The target is the small terminase subunit from Bacillota.

Target sequence: MATGRYQKWLEDENLLLLQGWKRNGLTDEQIAKNIGIAPRTLENWKKNHIQIMRALKVGKEQANFIVENALFKKATQGNTTAIIFWLKNNWRDKYADIHASKLEENLTKAQIEKAKSEIKRTEAQIKLMSGTDDEVEDKVSKLLDKIDDTVKGDDEHDK

Starting minibinder: MSEEDMTLEDAKKLLIEAYAAEEKAFEAYKANPDSDEALEELFKLRKISMKASQIYVEKYKEEN

Here is the predicted structure of the unmutated complex.
Amino acid sequence: MATGRYQKWLEDENLLLLQGWKRNGLTDEQIAKNIGIAPRTLENWKKNHIQIMRALKVGKEQANFIVENALFKKATQGNTTAIIFWLKNNWRDKYADIHASKLEENLTKAQIEKAKSEIKRTEAQIKLMSGTDDEVEDKVSKLLDKIDDTVKGDDEHDK
Amino acid sequence: MSEEDMTLEDAKKLLIEAYAAEEKAFEAYKANPDSDEALEELFKLRKISMKASQIYVEKYKEEN
Repeated sequence: MATGRYQKWLEDENLLLLQGWKRNGLTDEQIAKNIGIAPRTLENWKKNHIQIMRALKVGKEQANFIVENALFKKATQGNTTAIIFWLKNNWRDKYADIHASKLEENLTKAQIEKAKSEIKRTEAQIKLMSGTDDEVEDKVSKLLDKIDDTVKGDDEHDK
Repeated sequence: MSEEDMTLEDAKKLLIEAYAAEEKAFEAYKANPDSDEALEELFKLRKISMKASQIYVEKYKEEN
């Protein structure tokens, strides 16, 4: 019975691999698969060997730091998807049941036109509040163009 | 050197180096989290480390 496989994973080089996989977002199950052990074996190693547990914990903390700060920055720059994700996960009491976008579910042509109207209405409100009309209008115009390209791309999928 | 000619030990060294560079980039990003350049460098190095990881895992499975 091969009971000594954990010892090489206590070496600094191999701890760096464990930490790096976790930092890249791999689950413990995926890491166990990478090194050819059962997930329960990895869980036992974490319980019995603080060096392994710490490497995985530090990697997870590093990954969380990256995502939270990158998501927060995107949210503060006005990215709607990032705003919704941040609110649903960090202000759950108020936003947990809000879907990411009703406009992305089963959109029809009518729903797309409604979404365009709402974007234009929001643009006007921002113009009244900000006074940076050209920059806001350009940003909204680019978003509307991307929506149109997505719809046309689906219809014009020919060589 | 092609991926087919690489030994497991070679692939391990590359992955260790890639993760060491990524760790250094993470510390730079942590020290300046508002820097788009630091975040871009970190993700560039992550792409490299993920490729190096794929190579290492394939070689590891071949020997085990």

All structures here are computer models, so every effect on binding is a prediction rather than a measurement.

What does E23R do to the starting design? The binder's E23, in the first helix, hydrogen-bonds to the target's Q19 and Q62 and forms a salt bridge with its R23. The mutant is predicted to bind more weakly. The new arginine only grazes its neighbors, and binder Y19 loses a backbone hydrogen bond to target R23. Replacing an attractive charge pair with like charges is the likely cost. The starting design remains the template, the best design so far, on which each new mutant is built.

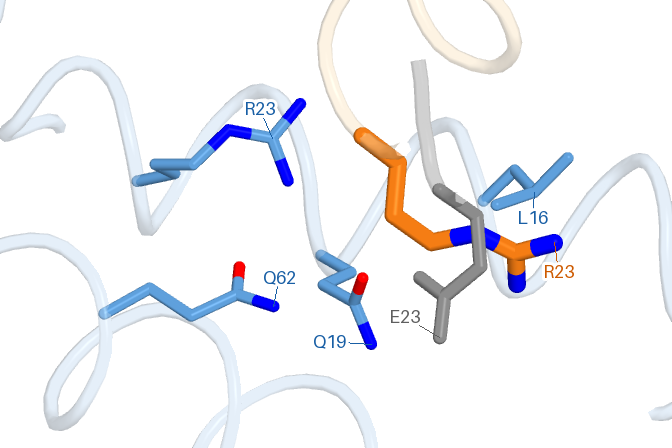
E23R beside target L16, Q19, R23 and Q62, with the old side chain in gray, the new one in orange and target residues in blue. The close-ups each come from a single predicted structure, whose polar contacts are dashed; only those that persist from model to model count as bonds in the text.

How do Y19F and K30R fare together? Both lie in the first helix. Y19 packs against target L16, L17, G20 and W21 and hydrogen-bonds to W21, R23 and N24, while K30 rests on target F65. This pair is predicted to bind more tightly and becomes the template. F19 keeps most of the packing and the backbone bond to R23, and R30 still lies on F65. The largely nonpolar patch may suit a ring without a hydroxyl, but neither swap is tested alone.

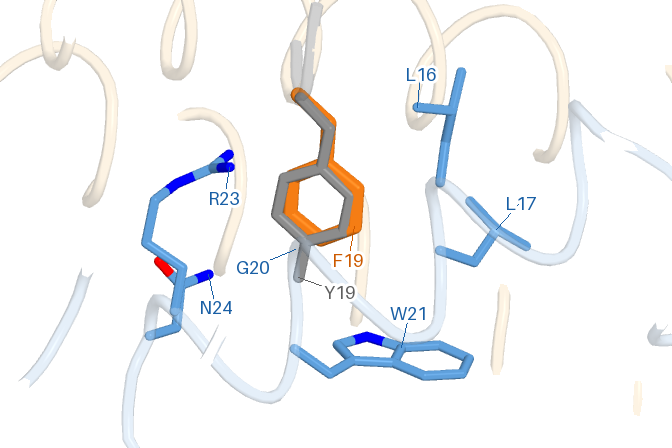
Y19F among target L16, L17, G20, W21, R23 and N24.

What about A20R, next door? The binder's alanine makes no lasting contact with the target. Predicted binding is tighter, so this swap is carried forward too. The arginine reaches target L16, and its long carbon chain probably covers surface that alanine could not. Other contacts shift as well: binder E22 gains a hydrogen bond to target N24, while binder K12 and E23 lose their salt bridges.

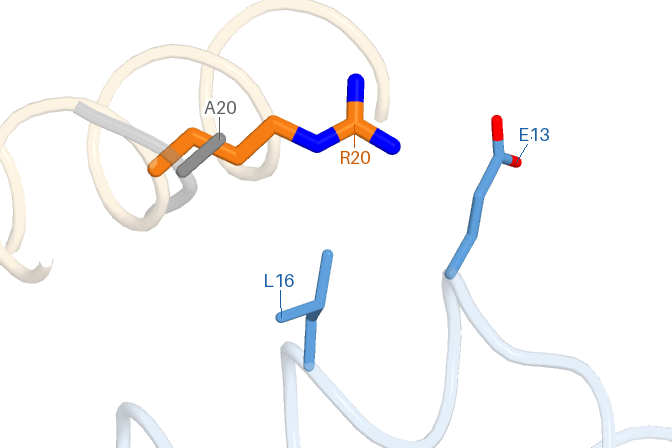
A20R near target E13 and L16.

What happens with Y60P, late in the second helix? The tyrosine packs against target I35 and hydrogen-bonds to its backbone. Predicted binding hardly changes, and the template stays. Proline holds neither contact, suggesting that they add little. It usually disrupts helices, but may be tolerated this close to the chain's end.

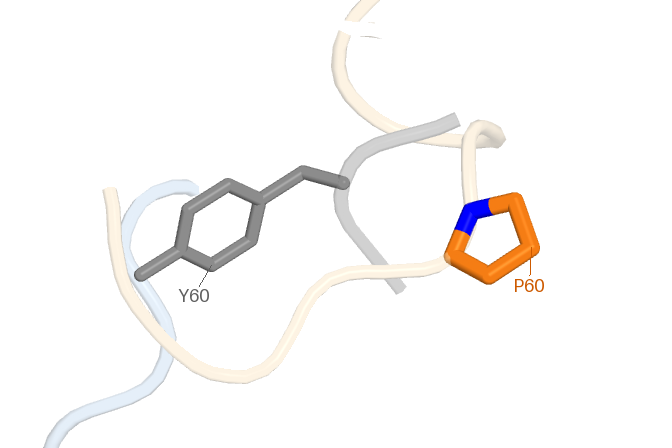
Y60P, with the old binder overlaid on the new pose and no target residue near enough to show.

How does R30H compare? The binder's arginine lies against target F65. The mutant is expected to bind about as well as the template and is not kept. Histidine packs on the same ring, so the position seems to accept different side chains that can cover it.

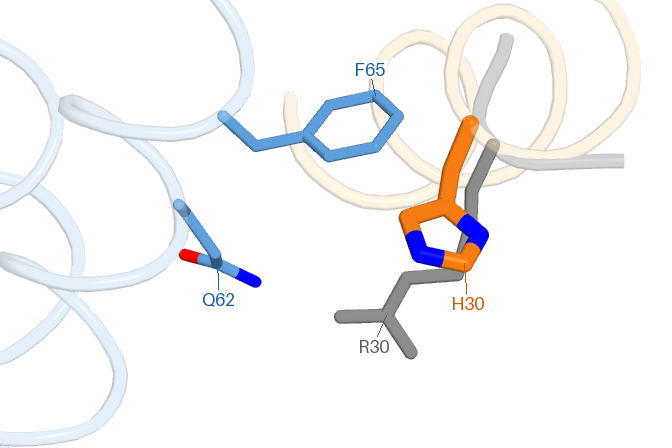
R30H beside target Q62 and F65.

What comes of combining F43E and Y56F in the second helix? F43 touches target I66, and Y56 packs on target L17 and W21. The double mutant is predicted to bind more tightly and takes over as the template. E43 has no persistent target contact, and F56 keeps only W21. Fewer contacts do not explain a gain, and the credit cannot be assigned to either swap.

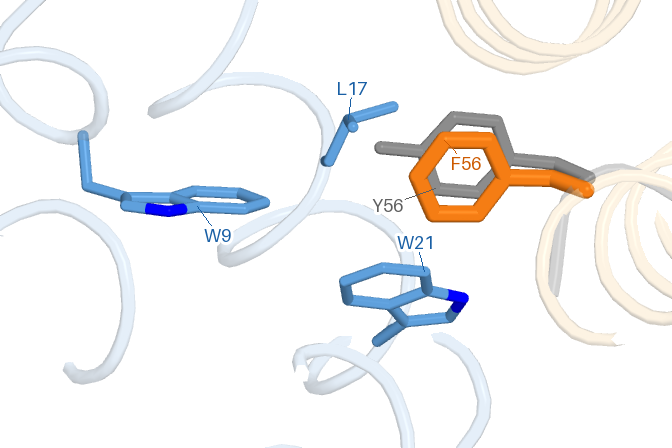
Y56F with target W9, L17 and W21.

Does E63A make a difference? This glutamate, at the end of the binder's second helix, has no stable contact with the target. Modeled binding is essentially unchanged, as is the template. Alanine makes no contact either, as fits a position outside the interface.

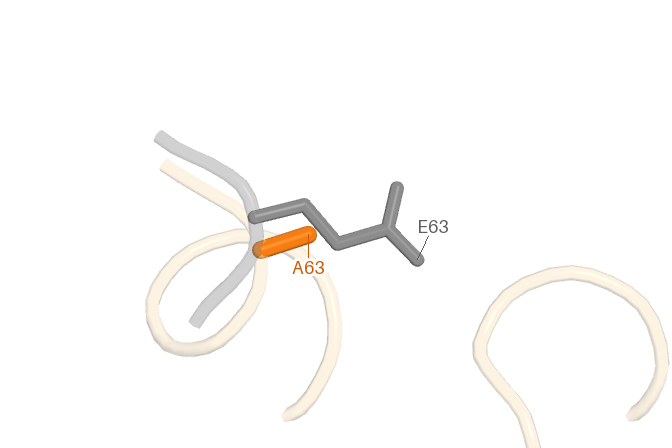
E63A, with no target residue close enough to draw.

What if E22Y and D36W come together? In the first helix, E22 packs and forms a salt bridge with target R23 and hydrogen-bonds to target N24. In the second, D36 pairs with target K73. The mutant is predicted to bind far more weakly and is dropped. Y22 packs on target R23 and I66, and W36 on target K73, K74 and Q77, but both acids' salt bridges are gone. Bulky rings may be poor partners for these charged, polar surfaces, though each swap's share is unknown.

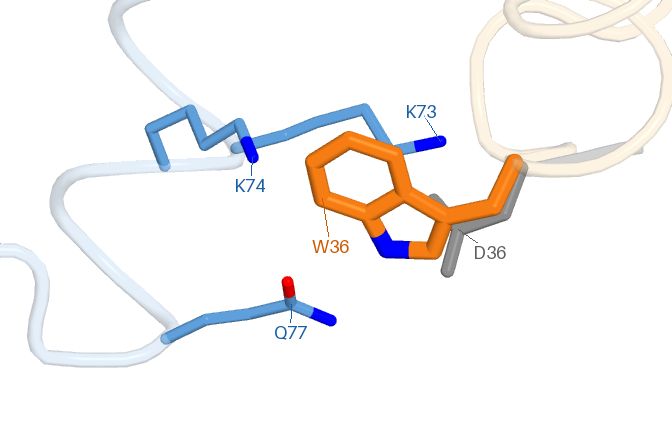
D36W near target K73, K74 and Q77, with the old binder overlaid on the new pose.

How does the binder respond to F26A with P33H? F26, in the first helix, packs against target Q62, F65 and I66, while P33, in the loop, just brushes target F65 and N69. Weaker binding is predicted, and the template stands. A26 makes only glancing contact, H33 is as peripheral as the proline, and binder Y29 loses its hold on F65. Removing a large ring from a hydrophobic patch is a plausible cause, although the loop swap could contribute.

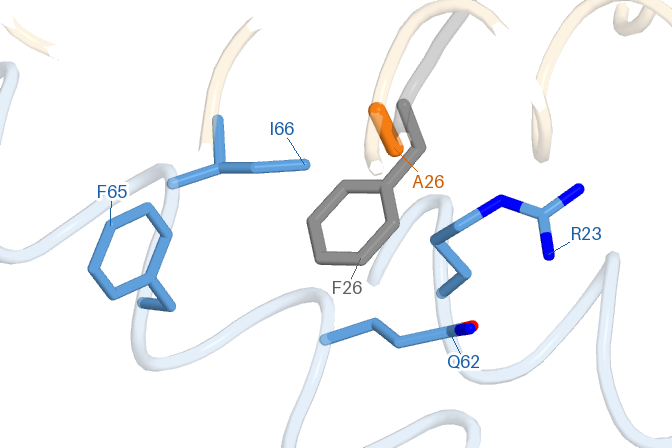
F26A facing target R23, Q62, F65 and I66.

What does E22Q do by itself? It removes the charge from the binder residue that engages target R23 and N24. Predicted binding stays level, so E22 is retained. Glutamine hydrogen-bonds to both partners and still packs on R23, while binder E23 regains its salt bridge to that arginine. These contacts probably make up for the lost charge.

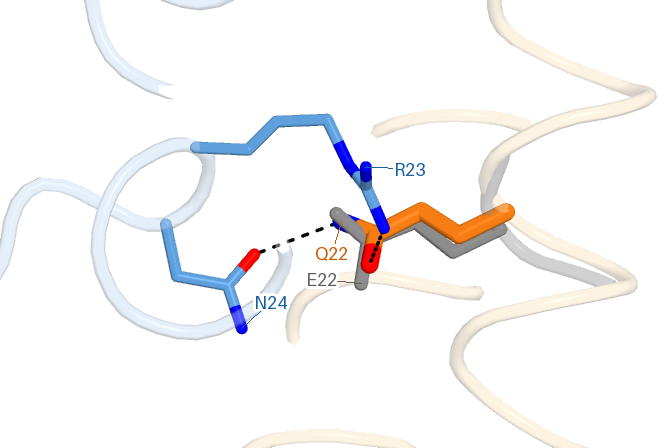
E22Q next to target R23 and N24.

How does E23R behave in the current template? Here the binder's E23 holds only a hydrogen bond to target Q19. This time the mutant is predicted to bind about equally well, and the template is unchanged. The arginine packs on target L16, binder F26 picks up target R23, and binder F19 loses its backbone bond to it. The glutamate's salt bridge was already absent, which may be why a swap that hurt earlier now costs little.

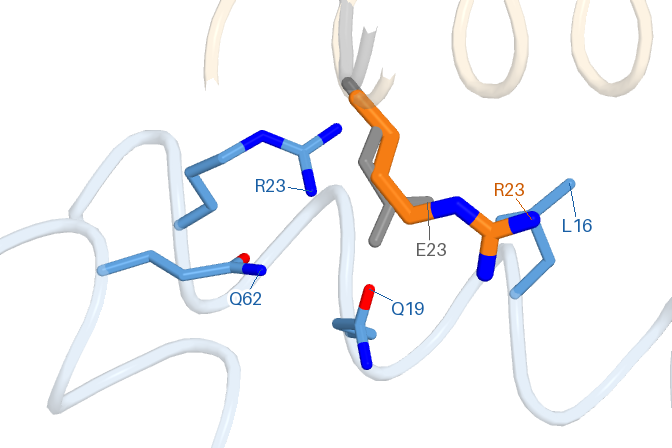
E23R in the current template, among target L16, Q19, R23 and Q62.

What is the effect of F19S plus D36Y? The binder's F19 covers target L16, L17, G20 and W21, and D36 forms the salt bridge with target K73. The pair is predicted to bind more weakly and is set aside. Serine reaches only L16, and tyrosine packs on K73 without pairing its charge. Lost hydrophobic cover, the lost salt bridge or both could be responsible.

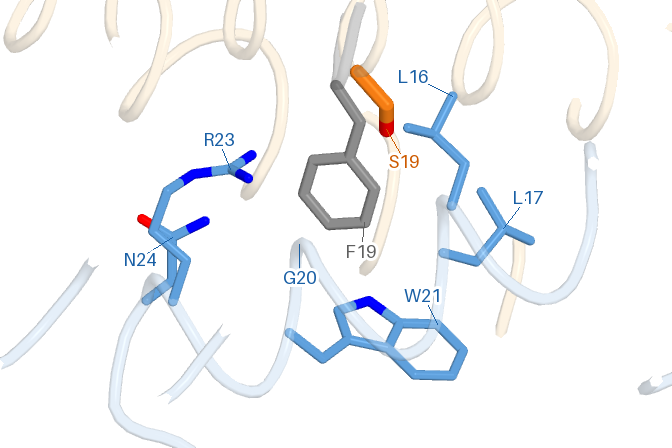
F19S with target L16, L17, G20, W21, R23 and N24.

And F19H alone? The phenylalanine sits on that same patch, with its backbone bonded to target R23. The histidine mutant is expected to bind more weakly, so F19 stays. H19 packs on the same residues and hydrogen-bonds to the backbone of target L16, but loses the bond to R23. A smaller, more polar ring probably suits this greasy surface less well.

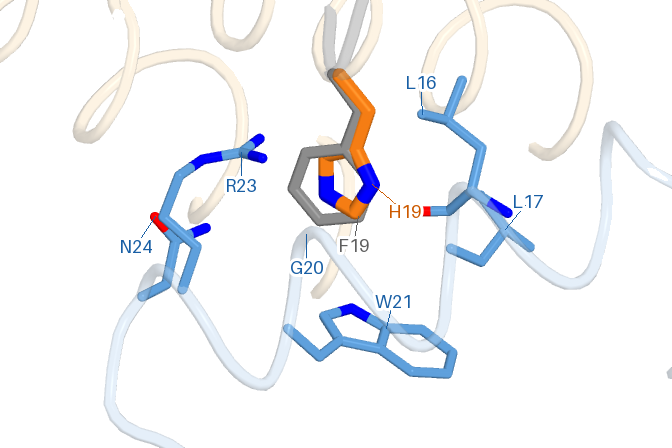
F19H against target L16, L17, G20, W21, R23 and N24.

Does K61N matter? This lysine, near the end of the binder's second helix, only skims target K33. The predicted effect is negligible, and the swap is not adopted. Asparagine skims target N34 instead, trading one marginal contact for another.

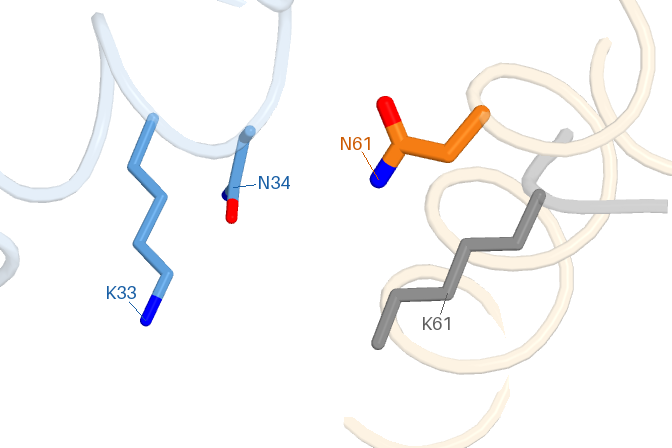
K61N near target K33 and N34.

What does N64Q change? The binder's terminal asparagine has no consistent partner on the target. Computed binding is much the same, leaving the template in place. Glutamine does hydrogen-bond to target R5, but a bond from a mobile chain end is probably worth little.

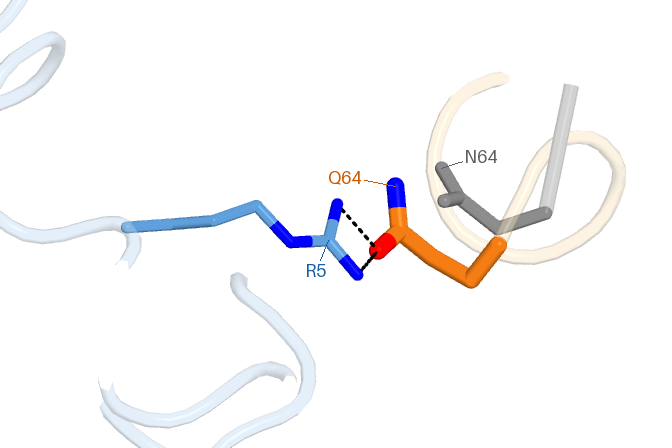
N64Q beside target R5.

How does K12V play out in the first helix? The binder's lysine hydrogen-bonds to target N14. With valine, the binder is predicted to bind more weakly, and the swap is discarded. V12 scarcely reaches N14, and new packing by binder I16 on target L17 and binder R20 on target E13 does not compensate. The site likely needs the reach and polar tip that valine lacks.

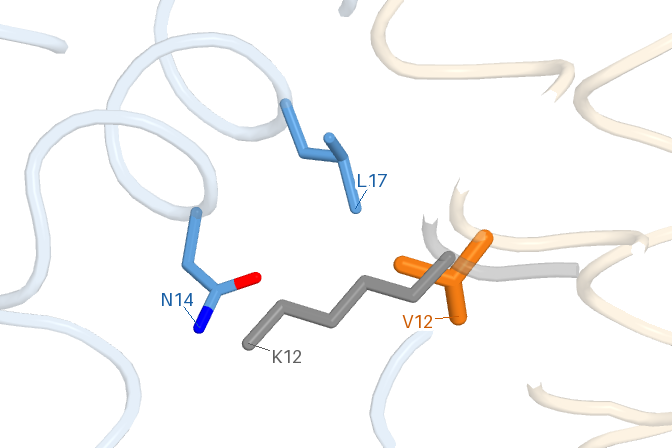
K12V with target N14 and L17.

The best design overall carries Y19F, A20R, K30R, F43E and Y56F. It is predicted to bind far more tightly than the starting design, with a confidently modeled interface.

Final sequence: MSEEDMTLEDAKKLLIEAFRAEEKAFEAYRANPDSDEALEELEKLRKISMKASQIFVEKYKEEN

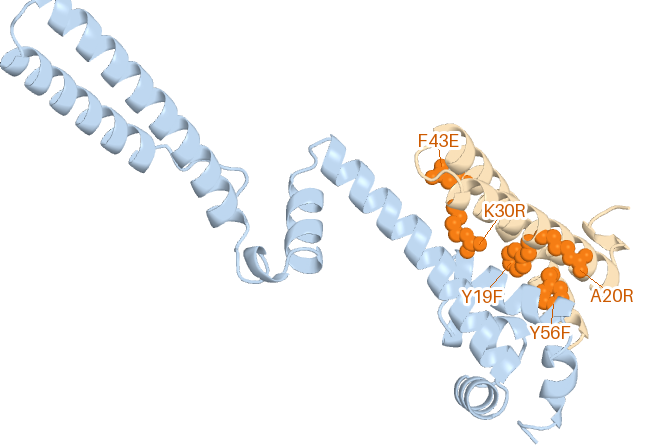
The final complex, with the target in pale blue, the binder in pale orange and side chains that differ from the start as orange spheres.

So what does this target want? The predictions favor hydrophobic cover on two patches. At target L16, L17, G20 and W21, binder position 19 does best with a nonpolar ring, flanked in the final model by L15, F56 and a long side chain at 20. At target F65 and I66, the best design uses binder F26, Y29 and L42, with arginine or histidine doing equally well at 30.

Around these patches, the predictions favor polar partners: lysine at binder position 12 for target N14, glutamate or glutamine at 22 for target R23 and N24, and probably an acid at 36 for target K73, though that position is never changed alone. They argue against a small or polar residue at 19, valine at 12, and reversing the charge at 23 while it holds a salt bridge. Shrinking 26 and putting bulky rings at 22 or 36 also look risky, on the evidence of paired swaps. Changes at binder positions 60, 61, 63 and 64 make little predicted difference.